Side-chain preferences of a minibinder against an ABM domain-containing protein

The starting design was a helical minibinder of 94 residues, modelled with its third helix lying against an ABM domain-containing protein and its first helix reaching a target loop. All structures and outcomes here were computed rather than measured, with each effect judged by comparing predicted interfaces.

Target sequence: MYAALVTLTIDPAQAPAAAAALMDDILPRIRSAPGFLTGYWLEPVDGRGFSMTVFETEEQAHAATPPAVGWTAPGVTIESVEFRRVAVAVP

Starting binder: MSADEVFEALLERFLEAARAGDLARMRRAAAALRRHIRRYGLSRASFFLLISAHNWFKTDNPEVQRLFDRLNREFVEYWVANGGSPESRRRIRR

Co-folded model of the target and the binder:
């Protein structure tokens, strides 16, 4: 199991468009990606967003996660993407 | 600049050309990417960046889509042929 950890910033002027892109495009694509297990998209604080998504394999985690380069969404800037093996998972 | 940083910069050029619908620039950036991996290999980080970029790329231009699909397939095949991840090797096994 591998987790994808994404931090991002949201332009407050575009926050409604960013929320719509998350709900209507990003979430459905990630939920339907091969190996998807679970995901958490935390409520932004001061325009800073965080998500953790978990996949069966490292390759699947990378494939399903938006890249730090060349990806765009309304008012969203990816600040970092990190991948970590899940050592322990409890229900 | 590291080999991975150069790969990232070249991929960014390719994506900019793709968003502009500029097939000639896409082909030139793709050629530069091919030269890069011939010289330095394709690292795990660079491979993962490419497959992510390809999976998230959207276009209504079928020629742009075909070119990117071809590049992605080429680099996946290169990755597997050169001792890719266990998941990649398992996908080849019958």
């Amino acid at each position: 199991m591998y987790a994808a950890l994404v931090t991002l910033t949201i332009d407050p002027a575009q926050a409604p468009a960013a929320a719509a892109a998350l709900m209507d495009d990003i979430l459905p694509r990630i939920r339907s990606a091969p190996g998807f297990l679970t995901g958490y998209w935390l409520e932004p604080v001061d325009g800073r967003g965080f998500s953790m998504t978990v996949f069966e394999t490292e390759e699947q985690a990378h494939a399903a996660t938006p890249p730090a380069v060349g990806w765009t969404a309304p008012g969203v800037t990816i600040e970092s993407v990190e991948f970590r093996r899940v050592a322990v998972a409890v229900p | 600049m590291s080999a991975d940083e150069v790969f990232e910069a070249l991929l960014e050029r390719f994506l900019e050309a793709a968003r502009a619908g500029d097939l000639a620039r896409m082909r030139r950036a793709a050629a530069a990417l091919r030269r890069h991996i011939r010289r330095y290999g394709l690292s795990r980080a660079s491979f993962f960046l490419l497959i992510s970029a390809h999976n998230w790329f959207k276009t209504d231009n079928p020629e742009v889509q075909r070119l990117f699909d071809r590049l992605n397939r080429e680099f996946v095949e290169y990755w597997v042929a050169n001792g890719g991840s266990p998941e990649s090797r398992r996908r080849i096994r019958r």

The binder's Trp56 sat among target Ile26, Arg29, Ile30, Ala64 through Pro67, and Trp71. The rest of helix 3 ran along target Glu58 to Val69, while helix 1 met Val69 and Gly70. Each design was built on the best one so far, called the baseline.

The first design changed binder Trp56 to Glu, replacing the residue that filled that pocket and hydrogen-bonded to the target's Ala64 backbone. Once this variant was adopted, the binder was predicted to bind more loosely. No reliable pose emerged, probably because a short, charged side chain suits a largely nonpolar pocket poorly.

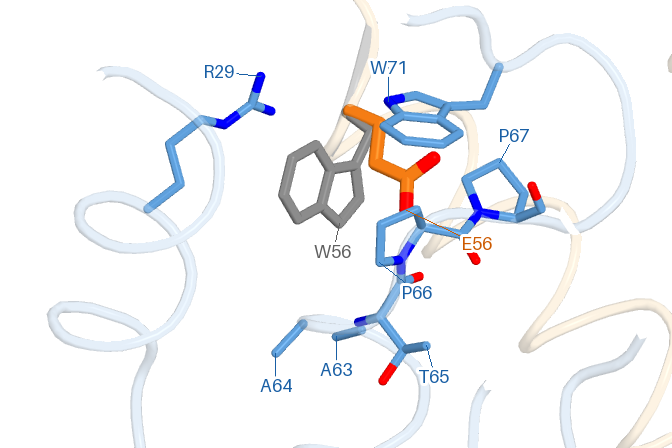
Trp56 to Glu laid onto the earlier pose, with the old side chain gray, the new one orange and target residues, including Arg29, Pro67 and Trp71, blue. Here and below, any dashes link polar atoms that lie close in one sampled model; only those that persist from model to model count as bonds in the text.

Binder Ser88 to Arg altered a helix 5 residue with no consistent target contact. Under this mutation, the modelled interface became weaker. The binder could not be placed with confidence, so the contacts offered no explanation, though arginine may have been too bulky.

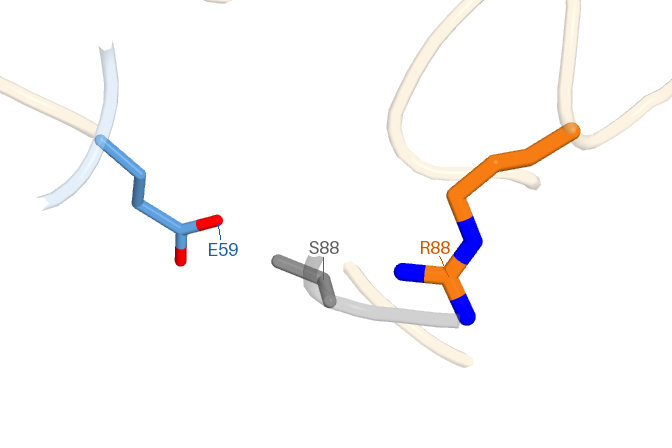
Ser88 to Arg laid onto the earlier pose, near target Glu59.

The next design combined Arg44 to Lys and Phe48 to Tyr on binder helix 3. Arg44 had formed a salt bridge with target Glu58, and Phe48 had rested against Glu58, Glu59 and His62. Predicted binding came out stronger, and this became the baseline. Both new residues kept those contacts, while binder Leu15 lost target Gly70. A hydroxyl may suit the polar surroundings, but neither mutation was tested alone.

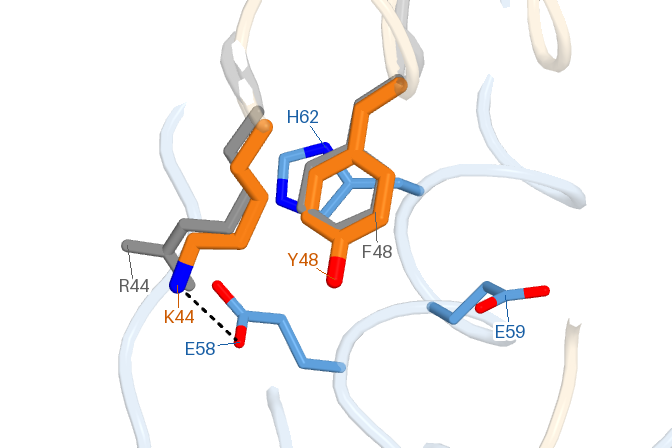
Arg44 to Lys and Phe48 to Tyr, with target Glu58, Glu59 and His62.

Binder Tyr48 to Asn replaced the ring lying across those same target residues. The variant was predicted to hold the target more loosely. Asn48 reached only His62, suggesting that it takes a broad side chain to cover the two glutamates as well.

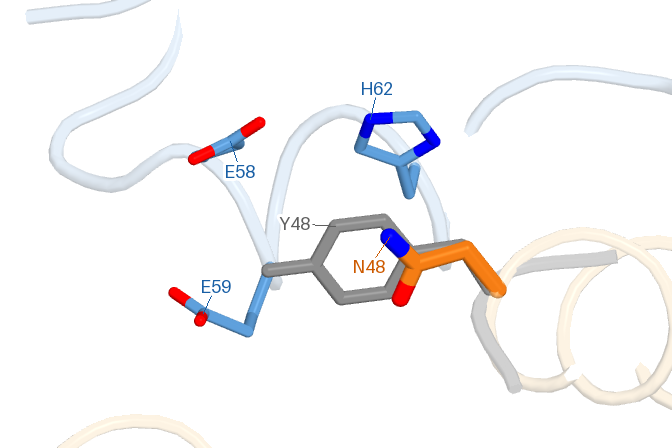
Tyr48 to Asn beside target Glu58, Glu59 and His62.

On binder helix 5, Arg91 to Tyr changed a residue that only grazed target Glu59. The computed interface became much stronger, and the mutation was carried forward. Tyr91 lay against Glu59 and Ala63, and binder Arg90 picked up target Pro34, although binder Glu12 lost a contact with Val69. The ring probably offered a firmer packing surface than flexible arginine.

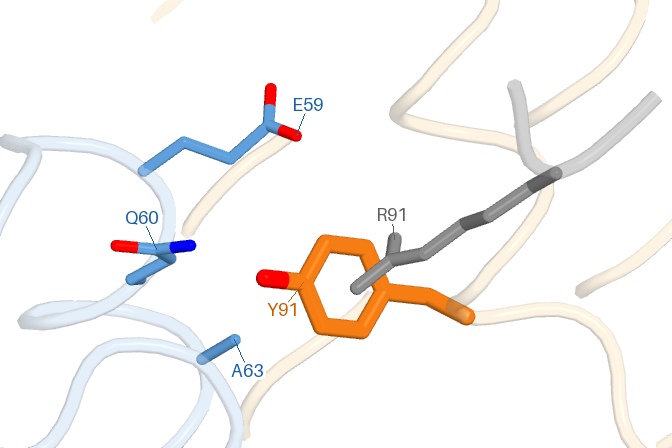
Arg91 to Tyr, with the old binder laid onto the new pose, near target Glu59, Gln60 and Ala63.

Trp79 to Tyr, on binder helix 4, swapped another residue that just brushed target Glu59. Predicted binding came out about equal to the baseline, so Trp79 stayed. Tyrosine made the same marginal contact, consistent with a peripheral position.

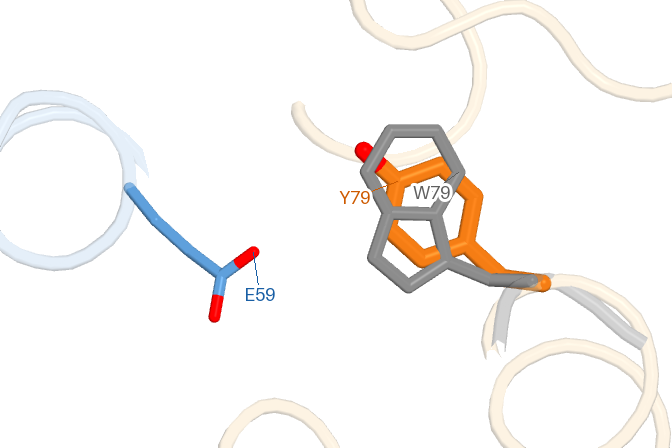
Trp79 to Tyr near target Glu59.

Binder Leu49 to Tyr was paired with Lys58 to Tyr. Leu49 had touched target Val69, while Lys58, in the loop after helix 3, had formed a salt bridge with target Asp25 close to the positive Arg29. With both in place, the binder was expected to bind more loosely. Tyr58 packed against Arg29 and hydrogen-bonded to it, Tyr49 shifted to Pro67, and binder Glu12 replaced Glu8 against Val69. Losing leucine's fit may have outweighed the new contacts, but the two effects were not separated.

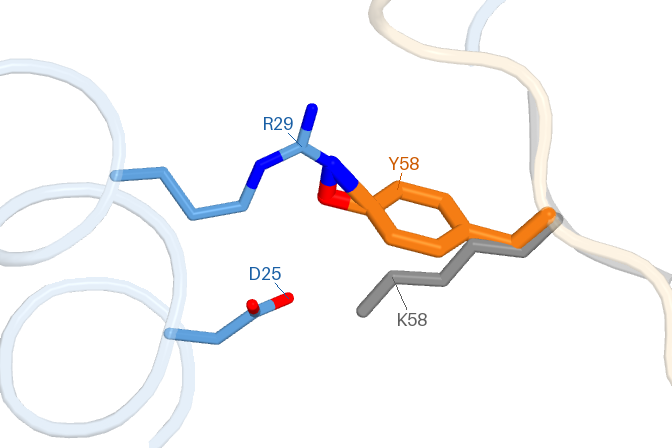
Lys58 to Tyr with target Asp25 and Arg29.

Another design combined binder Arg19 to Lys with Ser88 to Ala. In the baseline, Arg19 on helix 1 scarcely reached target Gly70, and Ser88 now hydrogen-bonded to target Glu59. Under this pair, the predicted interface weakened. Lys19 lay against Gly70 and bonded to its backbone, but Ala88 lost the Glu59 bond and binder Arg90 left Pro34. The missing serine hydroxyl was a plausible cause.

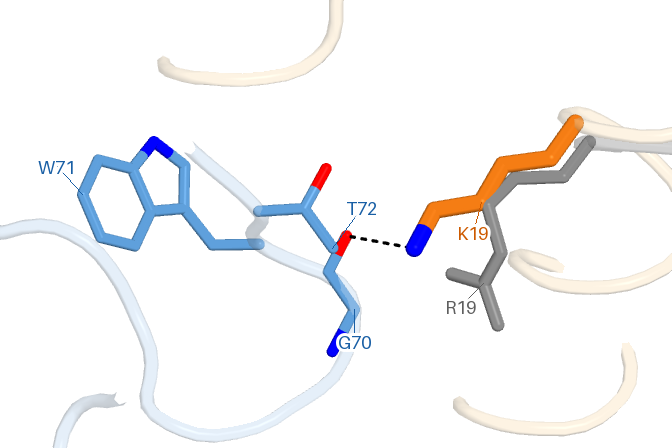
Arg19 to Lys beside target Gly70, Trp71 and Thr72.

Asn82 to His changed a position on binder helix 4 with no lasting target contact. Computed binding came out level with the baseline, which was kept. Histidine found no steady partner either, presumably being too far away.

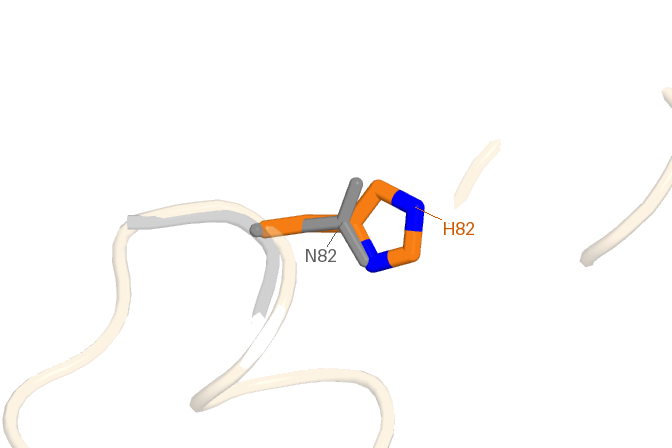
Asn82 to His, with no target residue close enough to draw.

Binder Leu15 to Ala came with Asn55 to Asp. Leu15 had rested on target Val69, while Asn55, on helix 3, had hydrogen-bonded to the target's Ala63 backbone and, through its own backbone, to Arg29. This variant was predicted to bind far more loosely. Asp55 kept the Arg29 bond and added a salt bridge there, but lost Ala63. Ala15 only skimmed Gly70, and binder Glu12 met Val69. Aspartate lacks asparagine's side-chain hydrogen bond donor and alanine lacks leucine's reach, so either or both could have been responsible.

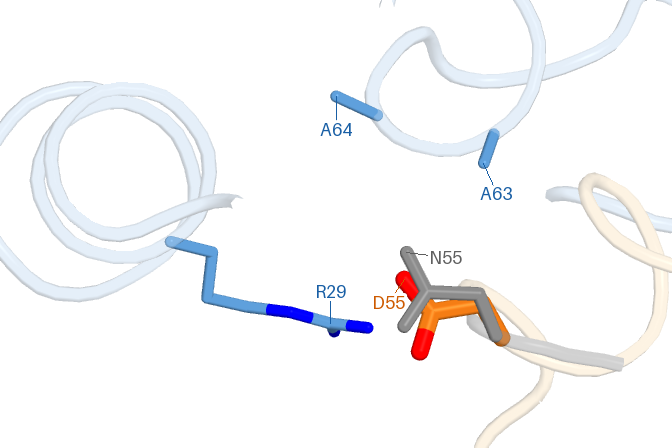
Asn55 to Asp with target Arg29, Ala63 and Ala64.

Binder Leu15 to Met changed that same neighbour of target Val69 on its own. The modelled interface became neither stronger nor weaker, and leucine stayed. Met15 settled against Gly70 instead, apparently trading one modest contact for another.

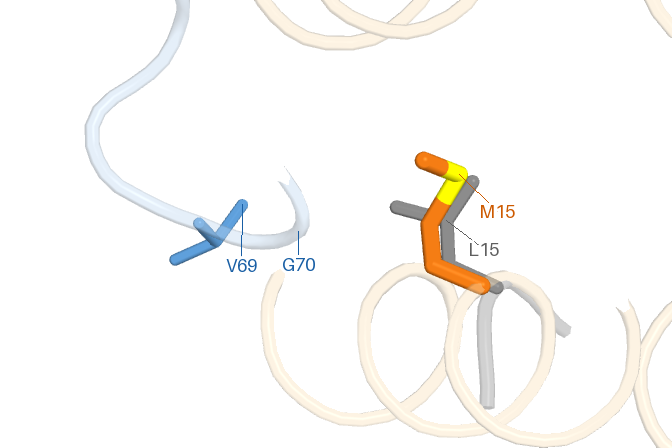
Leu15 to Met near target Val69 and Gly70.

Ser52 to Ile, midway along binder helix 3, replaced a residue hydrogen-bonded to the target's Thr65 backbone. Predicted binding came out far weaker than the baseline, with no dependable pose. A branched side chain without a hydroxyl probably both removed the bond and crowded the target loop.

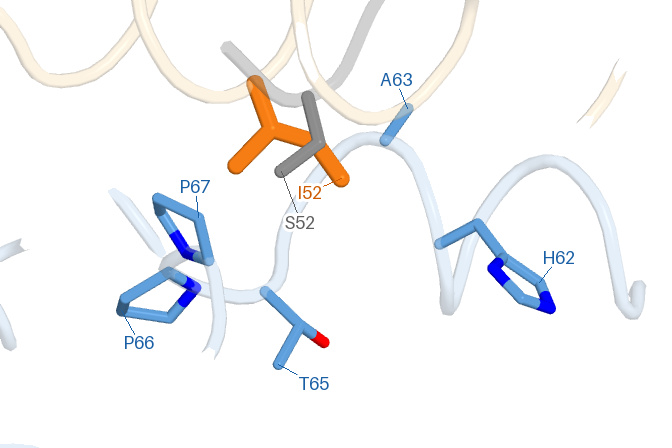
Ser52 to Ile with target His62, Ala63 and Thr65 through Pro67.

Binder Lys44 to Asn altered the salt-bridge partner of target Glu58. Once it was in place, the binder was expected to hold on more loosely. Asn44 made no consistent contact. Since both arginine and lysine had bridged to Glu58, length and positive charge likely mattered.

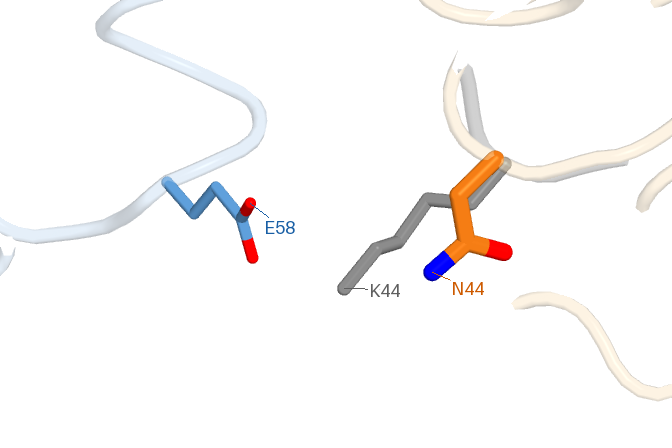
Lys44 to Asn near target Glu58.

Binder Tyr48 to Asn was then combined with Ile51 to Leu on the same helix. Tyr48 had covered target Glu58, Glu59 and His62, and Ile51 had touched Ala63. Under these mutations, the computed interface became much weaker. Asn48 again kept only His62, while Leu51 touched Glu59 and Ala63. The lost ring probably contributed, but leucine's share was unclear because Asn48 alone had been tested on an earlier baseline.

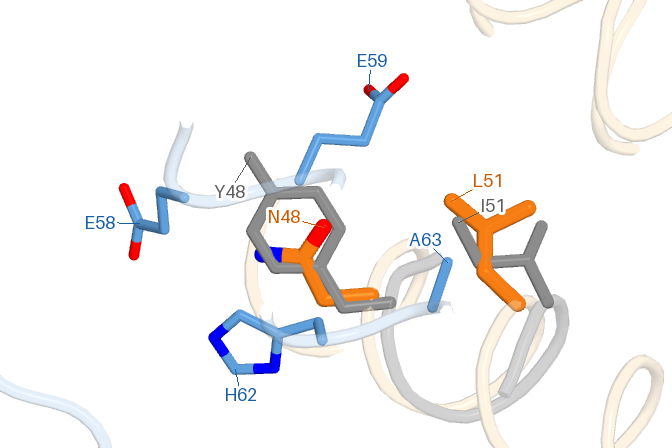
Tyr48 to Asn and Ile51 to Leu, with target Glu58, Glu59, His62 and Ala63.

Binder Ala53 to Ser was paired with Ser88 to Ala. Ala53, on helix 3, had lightly touched target Pro67, and Ser88 had bonded to Glu59. Modelled binding came out weaker than the baseline. Ser53 brushed Pro67 and Val69, and Ala88 again lost its hydrogen bond. Binder Ser52 also exchanged its Thr65 bond for contact with Ala63, while binder Glu12 gained Val69. Either lost bond might explain the decline.

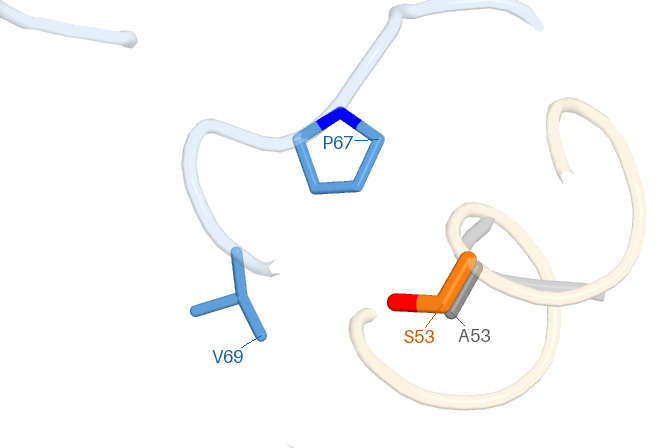
Ala53 to Ser beside target Pro67 and Val69.

Binder Arg19 to Lys was next combined with Lys58 to Asp. Arg19 had grazed target Gly70, and Lys58 had paired with target Asp25 beside Arg29. The variant was predicted to bind more tightly and became the baseline. Lys19 again packed against Gly70 and bonded to its backbone, while Asp58 formed a salt bridge with Arg29 despite the nearby negative Asp25. Arg29 may be the more useful charged partner, although neither mutation was isolated.

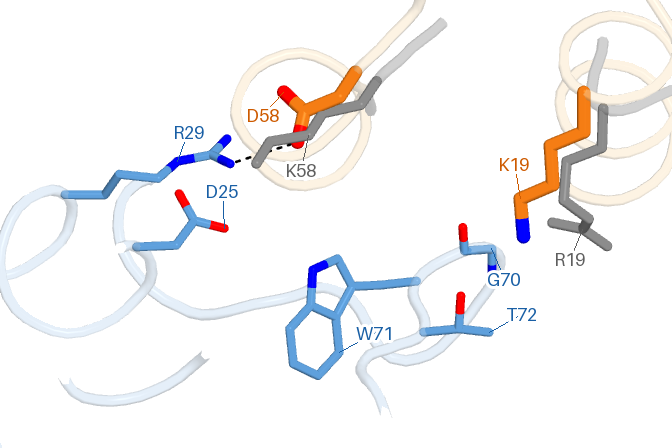
Arg19 to Lys and Lys58 to Asp, with target Asp25, Arg29 and Gly70 through Thr72.

Binder Tyr91 to His exchanged the ring resting on target Glu59 and Ala63. The predicted interface was about as strong as before, so tyrosine stayed. His91 touched Glu59 and hydrogen-bonded to it, perhaps offsetting the loss of Ala63 and of the contacts from binder Ala53 and Arg90 to target Pro67 and Pro34.

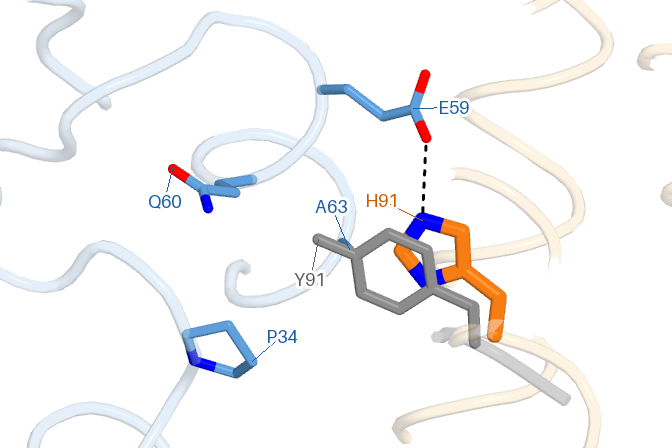
Tyr91 to His with target Pro34, Glu59, Gln60 and Ala63.

The best design overall carried Arg19 to Lys, Arg44 to Lys, Phe48 to Tyr, Lys58 to Asp and Arg91 to Tyr. It had a confidently modelled interface and was predicted to bind far better than the start.

Final binder: MSADEVFEALLERFLEAAKAGDLARMRRAAAALRRHIRRYGLSKASFYLLISAHNWFDTDNPEVQRLFDRLNREFVEYWVANGGSPESRRYIRR

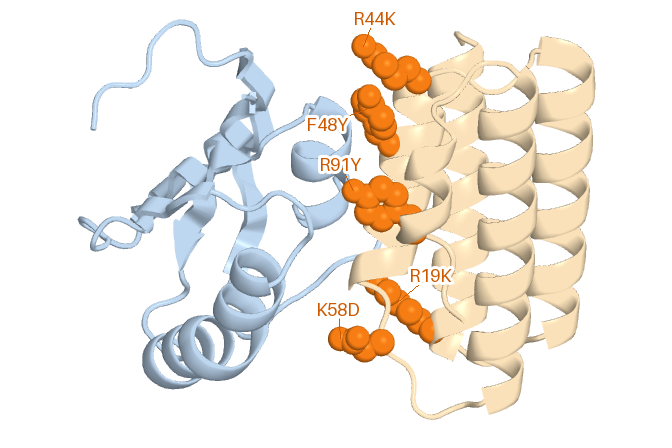
The whole final complex, with the target pale blue, the binder pale orange and side chains that differ from the start as orange spheres.

For this target, the predictions favored an interface carried by binder helix 3. That meant tryptophan at 56 in the pocket, a small hydrogen-bonding residue at 52 against target Thr65, an aromatic ring at 48 across Glu58, Glu59 and His62, and a long positive side chain at 44 for Glu58. On helix 5 they favored a ring at 91, where tyrosine was far ahead of arginine and histidine did about as well as tyrosine.

Paired mutations gave less certain support for binder Lys19, Leu49, Asn55, Asp58 and Ser88, while position 15 accepted leucine or methionine and the swaps at 79 and 82 made little difference. The predictions argued against putting an acid in the tryptophan pocket, adding bulk at 52 or 88, or shortening 44 or 48 to asparagine.